# Variants of a minibinder against the acetylase RimI

The target was ribosomal protein S18 acetylase RimI from Geodermatophilaceae.

Target sequence: MRPLQVSDTFLRRVATWLNVNWCRQRFTLAQVDDDPHLAAYYRSVPDFGFVSTIGSEPTGVVWATTFPADAPGYGFVRADVPELSVCVLPGYRGAGLGARLMEAALTEARRRSLGALSLSVEEGNPARHLYERLGFAPADPSGRPGTLVLWLRDVPG

Starting binder sequence: SGGFEILSLRLVSEEEEHWHFKFEIRYGDVFFTVFVLVRKATGEIEQMAVLSDPKDIDIARRAAREYREVIREAALRLLR

Predicted complex (target, then binder):
């Protein structure tokens, strides 16, 4: 596993496209590139990330993006809470790689003294089970059920 | 049959330093997708991301590696 590099924008584009098509083919790559809300996931500069590899070949990716409040991501909680994206390439699924990618991101978030991380997961996406096992939970009981947060420090009160 | 065939190829994006291509490939009875990042300054493949069903991934990876130069030449020819 290696740190994310600038040239990995293409991999984040592919990952974003795969993620929005998790249940069925809904969007072409062109449609993803033309949607500024989706494209922001790979056109913004990531806070940090990791690429899993076999040799030099990528097998999966995880990255954190800080979105501004006036242009939020789908998993936006607050401007100081980076949003995670994770994708295991189809050929490498079913071997726990998603958990390893998420654990690397959590370790880095703690090293950076981040207070929390967020993510977005659509209803019915089995990836939710992984996120819940890692301690992610709904950000607000009255809010969107698919916006999950992990608090990395003790919550006040 | 037993050959390598590029079924489709398109330029996905042109970035400041790179071109990003999508290939759909048949190798024997295996069908897979390869996303290819080519550095503009050198014309060399910098990265490949191979997408296939899990049962086919070892064959698809080997085919992409073996035919890397065919893939690179096809990508560059599309730009001309």
């Amino acid at each position: 596993m290696r740190p994310l590099q600038v040239s990995d924008t293409f991999l984040r584009r592919v990952a974003t496209w795969l993620n929005v098509n998790w249940c069925r083919q809904r969007f072409t790559l062109a449609q993803v590139d033309d949607d500024p809300h989706l494209a922001a996931y790979y056109r913004s500069v990531p806070d940090f990330g990791f690429v899993s590899t076999i040799g030099s070949e990528p097998t999966g990716v995880v990255w954190a993006t800080t979105f501004p409040a006036d242009a939020p991501g789908y998993g936006f909680v607050r401007a100081d809470v980076p949003e995670l994206s994770v994708c295991v390439l189809p050929g490498y699924r079913g071997a726990g790689l998603g958990a390893r990618l998420m654990e690397a991101a959590l370790t880095e978030a703690r090293r950076r003294s981040l207070g929390a991380l967020s993510l977005s997961v659509e209803e019915g996406n089995p990836a939710r089970h992984l996120y819940e096992r890692l301690g992610f939970a709904p950000a607000d009981p009255s809010g969107r059920p698919g916006t999950l947060v992990l608090w990395l420090r003790d919550v006040p009160g | 049959s037993g050959g390598f065939e590029i079924l489709s190829l398109r330029l996905v994006s042109e970035e400041e330093e790179h071109w990003h291509f999508k290939f759909e490939i048949r190798y024997g009875d295996v069908f897979f997708t390869v996303f290819v990042l080519v550095r503009k300054a050198t014309g060399e493949i910098e990265q490949m991301a191979v997408l296939s069903d899990p049962k086919d991934i070892d064959i698809a990876r080997r085919a992409a590696r073996e035919y890397r130069e065919v893939i690179r030449e096809a990508a560059l020819r599309l730009l001309r």

Nothing was measured at the bench; all structures and all effects on binding are a model's predictions.

## Strands 1 and 2

The first round changed the binder's S to L at position 13, and predicted binding was improved. The serine, on strand 1, had only grazed the target's R13, whereas leucine packed against it, probably using the nonpolar stretch of the arginine side chain. Among other shifts, the binder's V12 gained a backbone hydrogen bond to that arginine, while its E15 lost a salt bridge to it. The mutation was carried forward.

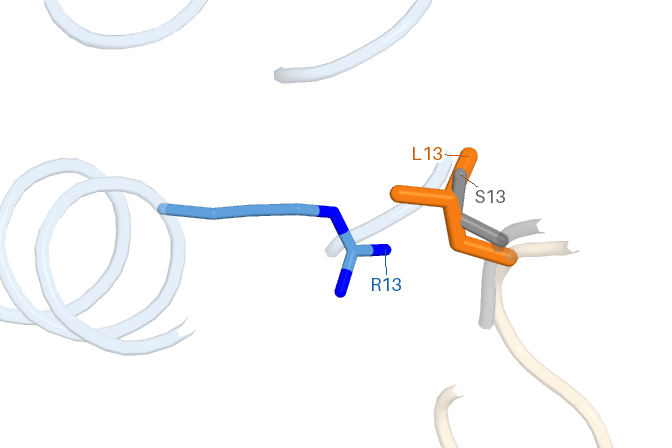
S to L at position 13, with the old side chain in gray, the new one in orange and the target's R13 in blue. These views use one predicted model apiece and draw its polar contacts as dashes; some don't hold up in repeat predictions, and the text doesn't count them.

Changing K to I at position 22 was computed to be strongly unfavorable relative to the running best. The lysine, on strand 2, had made only glancing contact with the target's W17 and L29, yet the isoleucine variant could not be placed reliably on the target. Such light contacts do not explain so large a loss. Lysine stayed.

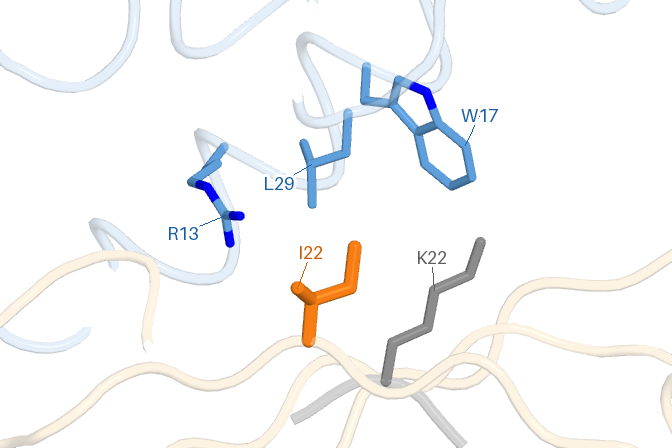
K to I at position 22, with the target's R13, W17 and L29.

## The sheet around the target's F10

With L to Y at position 37, the design was expected to be a weaker binder. Both side chains reached from strand 3 to the target's F10, so the contact itself survived. A rigid ring with a polar hydroxyl may have fitted that spot less well than leucine, which was retained.

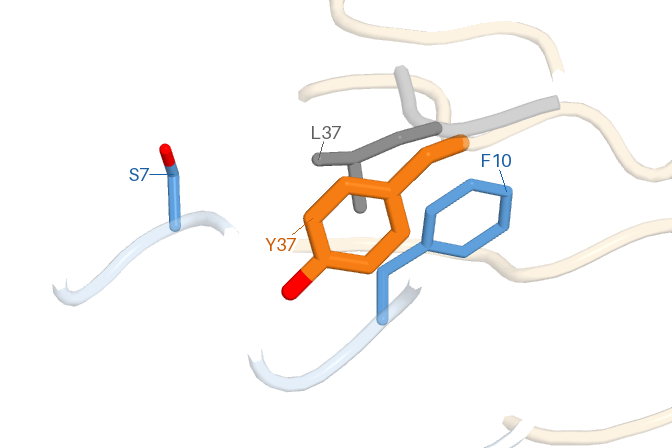
L to Y at position 37, with the target's S7 and F10.

The next round changed H to W at position 20, and predicted binding was greatly reduced. The histidine, on strand 2, had rested against the target's F10; with tryptophan, no dependable bound arrangement emerged. The larger ring system may have been hard to accommodate, and the mutation was dropped.

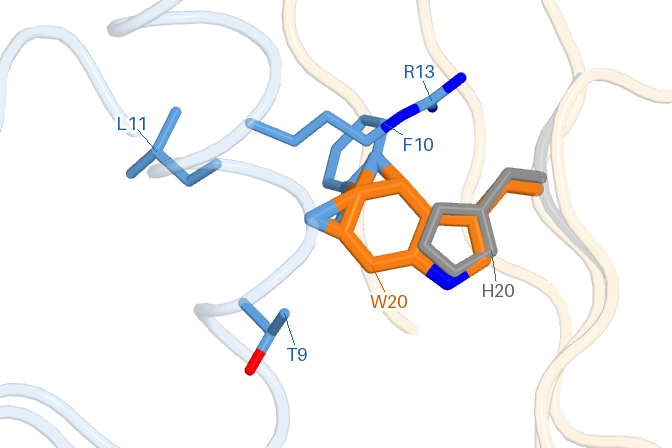
H to W at position 20, with the target's T9, F10, L11 and R13.

A to G at position 49 was computed to be highly unfavorable. Alanine's methyl group, on strand 4, had lain against the target's F10, and without it the binder's placement became uncertain. Glycine removes nonpolar surface and tends to destabilize a strand, and either effect could have contributed. The running best kept alanine.

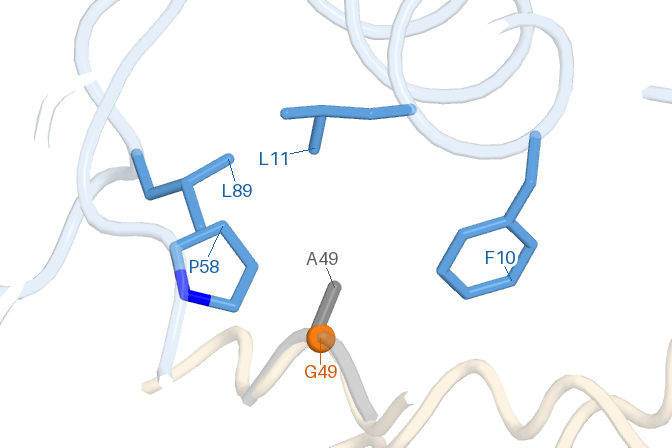
A to G at position 49, laid onto the earlier design's pose, with the target's F10, L11, P58 and L89.

## Strand 1 and the start of the helix

Predicted binding was essentially unchanged by R to I at position 10. Neither side chain at this strand 1 site held a lasting contact with the target. The backbone hydrogen bond between the binder's V12 and the target's R13 disappeared, which suggests that it contributed little. The mutation was not adopted.

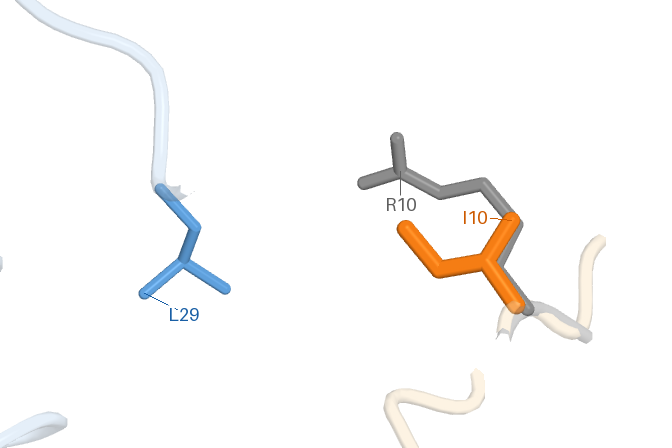
R to I at position 10, with the target's L29.

Mutating P to L at position 54 gave what was expected to be a much weaker binder. At the start of the binder's helix, proline had nestled against P90 and G91 in a target loop, while leucine merely brushed those residues and R93. The compact proline ring probably suited the backbone exposed at the glycine, and may also have helped set the start of the helix. Proline was kept.

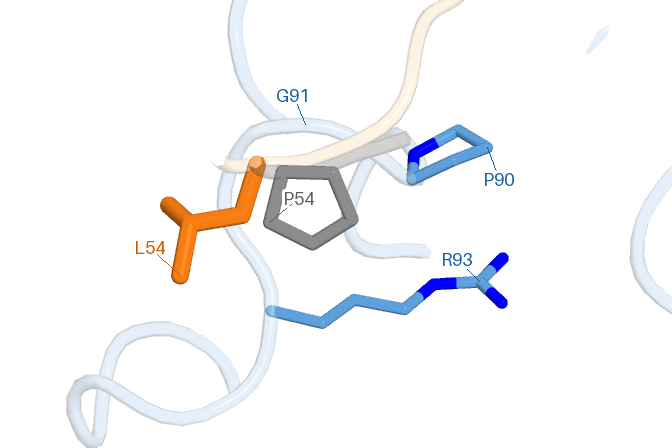
P to L at position 54, with the target's P90, G91 and R93.

## Strands 3 and 4

L to K at position 37 sharply reduced predicted binding. Leucine had packed against the target's F10, but the lysine variant yielded no trustworthy complex. A plausible reason is the cost of partly burying a charged group where a hydrocarbon had been. The running best stood.

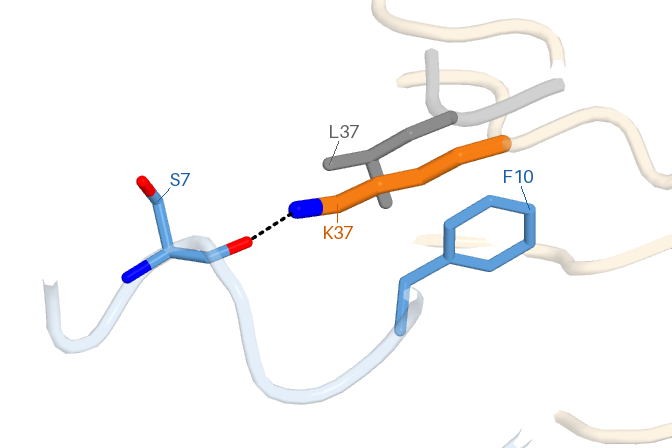
L to K at position 37, with the target's S7 and F10.

The following round, L to F at position 37, was also computed to be very unfavorable and was set aside. Phenylalanine kept the contact with the target's F10 and reached S7 as well. Elsewhere, the binder's Q47 gained packing against the target's P58, while the binder's P54 lost contact with the target's P90, hinting that the ring had shifted the fit. Since tyrosine, lysine and phenylalanine all fell short, the site seemed to prefer leucine's shape as well as its nonpolar character. The contacts do not settle why phenylalanine fared worse than tyrosine.

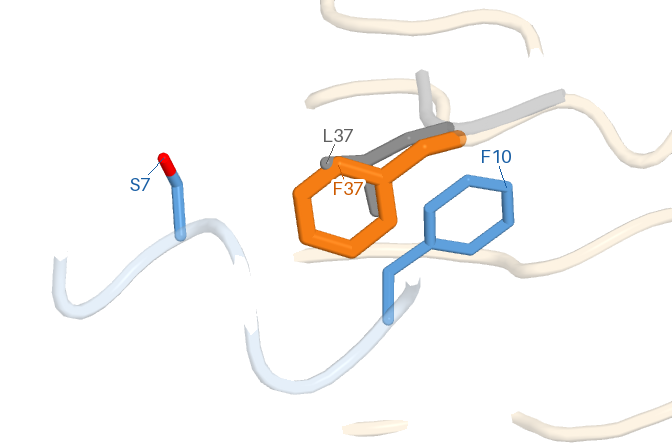
L to F at position 37, with the target's S7 and F10.

After F to V at position 35, the design was expected to bind far more weakly. From strand 3, phenylalanine had spanned the target's F10, V14, W17 and L29, a hydrophobic patch formed by helical residues. The valine variant had no well-defined position on the target. Although valine suits a strand, it was probably too short to cover this patch, and phenylalanine remained.

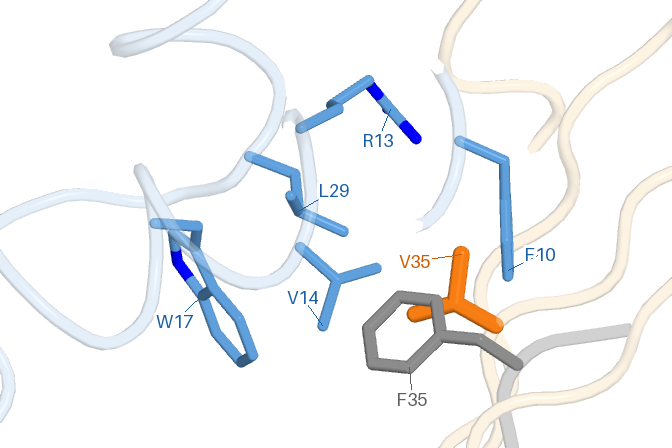
F to V at position 35, with the target's F10, R13, V14, W17 and L29.

Changing A to L at position 49 was computed to be favorable. Where alanine had touched only the target's F10, leucine also reached L11, V14 and P58. Together with the glycine result, this suggests a nonpolar hollow that the smaller residues left underfilled.

The rest of the interface adjusted too. The binder's L13 added packing against the target's L29 and D33, and the binder's E15 regained its salt bridge with the target's R13. Hydrogen bonds from the binder's V12 and Q47 to the target's R13 and D8, respectively, were lost. This variant, with leucine at both 13 and 49, became the running best.

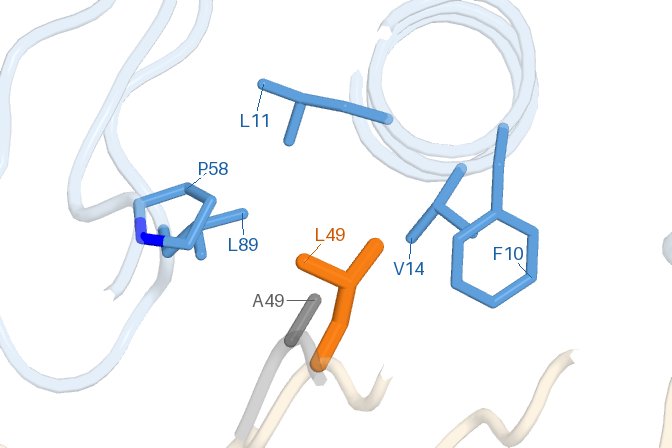
A to L at position 49, with the target's F10, L11, V14, P58 and L89.

## Strand 4 and the binder's C-terminal end

R to S at position 80 left predicted binding about where it was. The binder's terminal residue made no persistent contact with the target in either form, so removing its charge presumably mattered little to the interface. Arginine was retained.

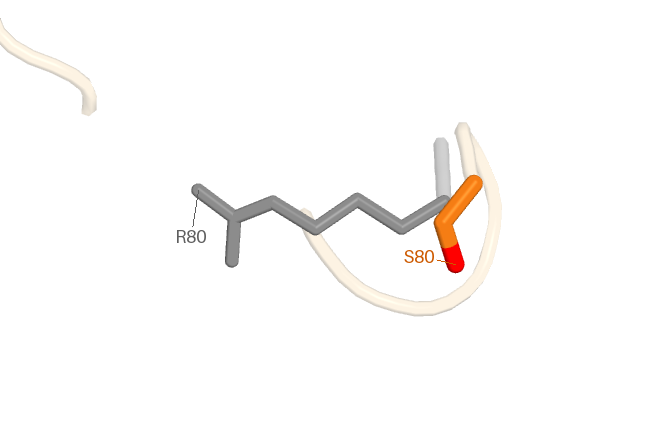
R to S at position 80, with no target residue close enough to be drawn.

For Q to V at position 47, predicted binding was reduced. Glutamine, on strand 4, had both packed against the target's F10 and hydrogen-bonded to the backbone of its S7. Valine preserved the packing but had no polar side-chain group to make the bond. The binder's L13 also lost the target's L29 and D33, and the salt bridge from the binder's E15 broke, although its V12 and R61 regained contacts with the target's R13 and Y92, respectively. The missing hydrogen bond is a likely cause, but these wider shifts may have shared in it. Glutamine stayed.

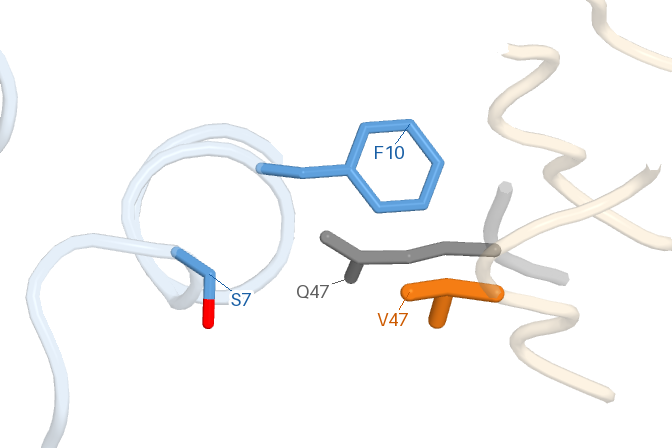
Q to V at position 47, with the target's S7 and F10.

L to V at position 79 was computed to be roughly neutral. At this far end of the binder's helix, neither residue engaged the target consistently. Packing between the binder's L13 and the target's L29 was lost at no evident cost, and the mutation was not carried forward.

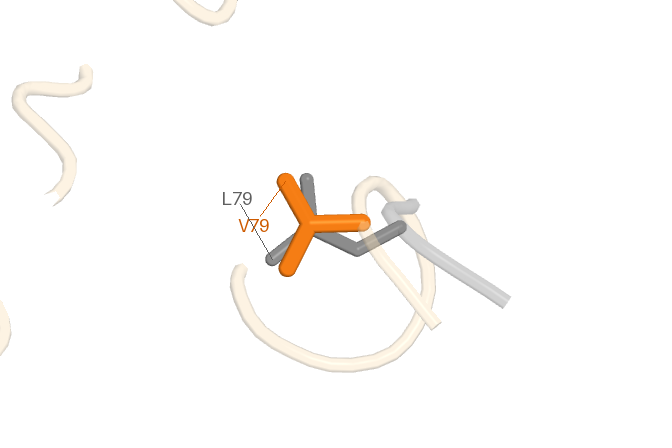
L to V at position 79, with no target residue near enough to be shown.

## The loop after strand 4, and strand 2

Exchanging S to T at position 52 made no appreciable difference to predicted binding. Both residues formed the same hydrogen bond from the binder's loop backbone to the backbone of the target's G91. That bond needs no side-chain atoms, which probably explains why an extra methyl group was tolerated. The running best kept serine.

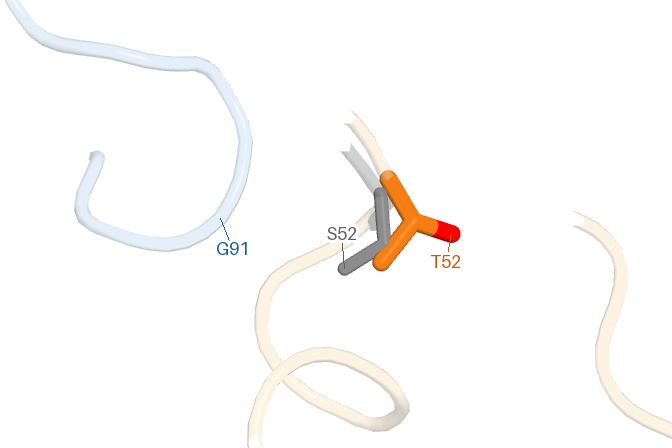
S to T at position 52, with the target's G91.

H to W at position 20, now made in the design carrying L49, was expected to give a weaker binder. Tryptophan lay against the target's F10 and R13, just as histidine did in this background, while the binder's L13 lost contact with the target's L29. The penalty was smaller than it had been alongside A49, but the extra bulk reached no new partner and may have disturbed its neighbors. Histidine was kept.

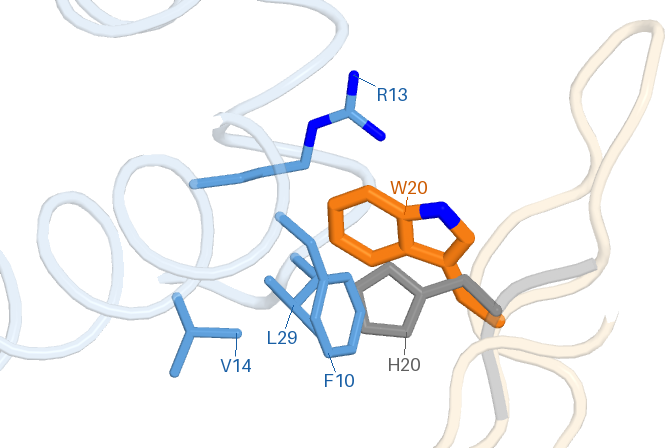
H to W at position 20, with the target's F10, R13, V14 and L29.

## The whole interface

The best design overall combined S to L at position 13 with A to L at position 49. It was expected to be a much stronger binder than the starting design, and its interface was predicted with confidence.

Its sequence: SGGFEILSLRLVLEEEEHWHFKFEIRYGDVFFTVFVLVRKATGEIEQMLVLSDPKDIDIARRAAREYREVIREAALRLLR

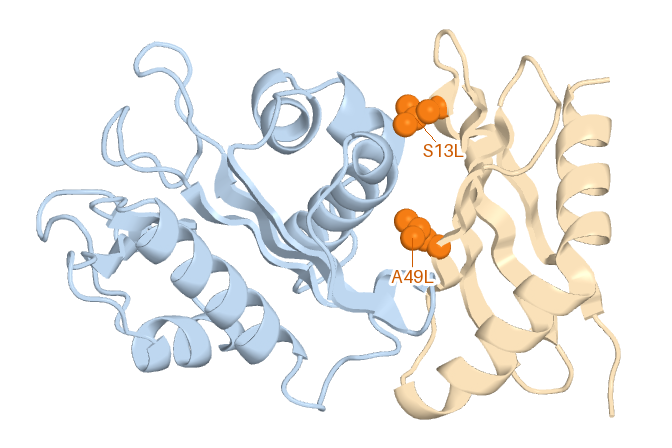
The whole final complex, with the target in pale blue, the binder in pale orange and the side chains that differ from the start as orange spheres.

The predictions favored a binder whose sheet covered the hydrophobic surface around the target's F10 with side chains of matching size: a broad phenylalanine at 35, leucines at 37 and 49, and histidine over tryptophan at 20. Around that core, they favored leucine at 13 against the target's R13, glutamine at 47 to reach the backbone of the target's S7, and proline at 54 against the target's G91 loop. The modelled complex also had salt bridges from the binder's E15 to the target's R13 and from the binder's R61 and R65 to the target's E57, plus packing by the binder's V12, L51 and I57, though none of these positions was varied.

The changes to avoid, by these predictions, were shrinking the binder's side chains at 35 or 49, putting an aromatic ring or lysine at 37, enlarging the ring at 20, and giving up the amide at 47 or the proline at 54. Isoleucine at 22 was also strongly disfavored, for reasons the contacts left open. The mutations tried at 10, 52, 79 and 80, where the side chains had no lasting hold on the target, left predicted binding about the same.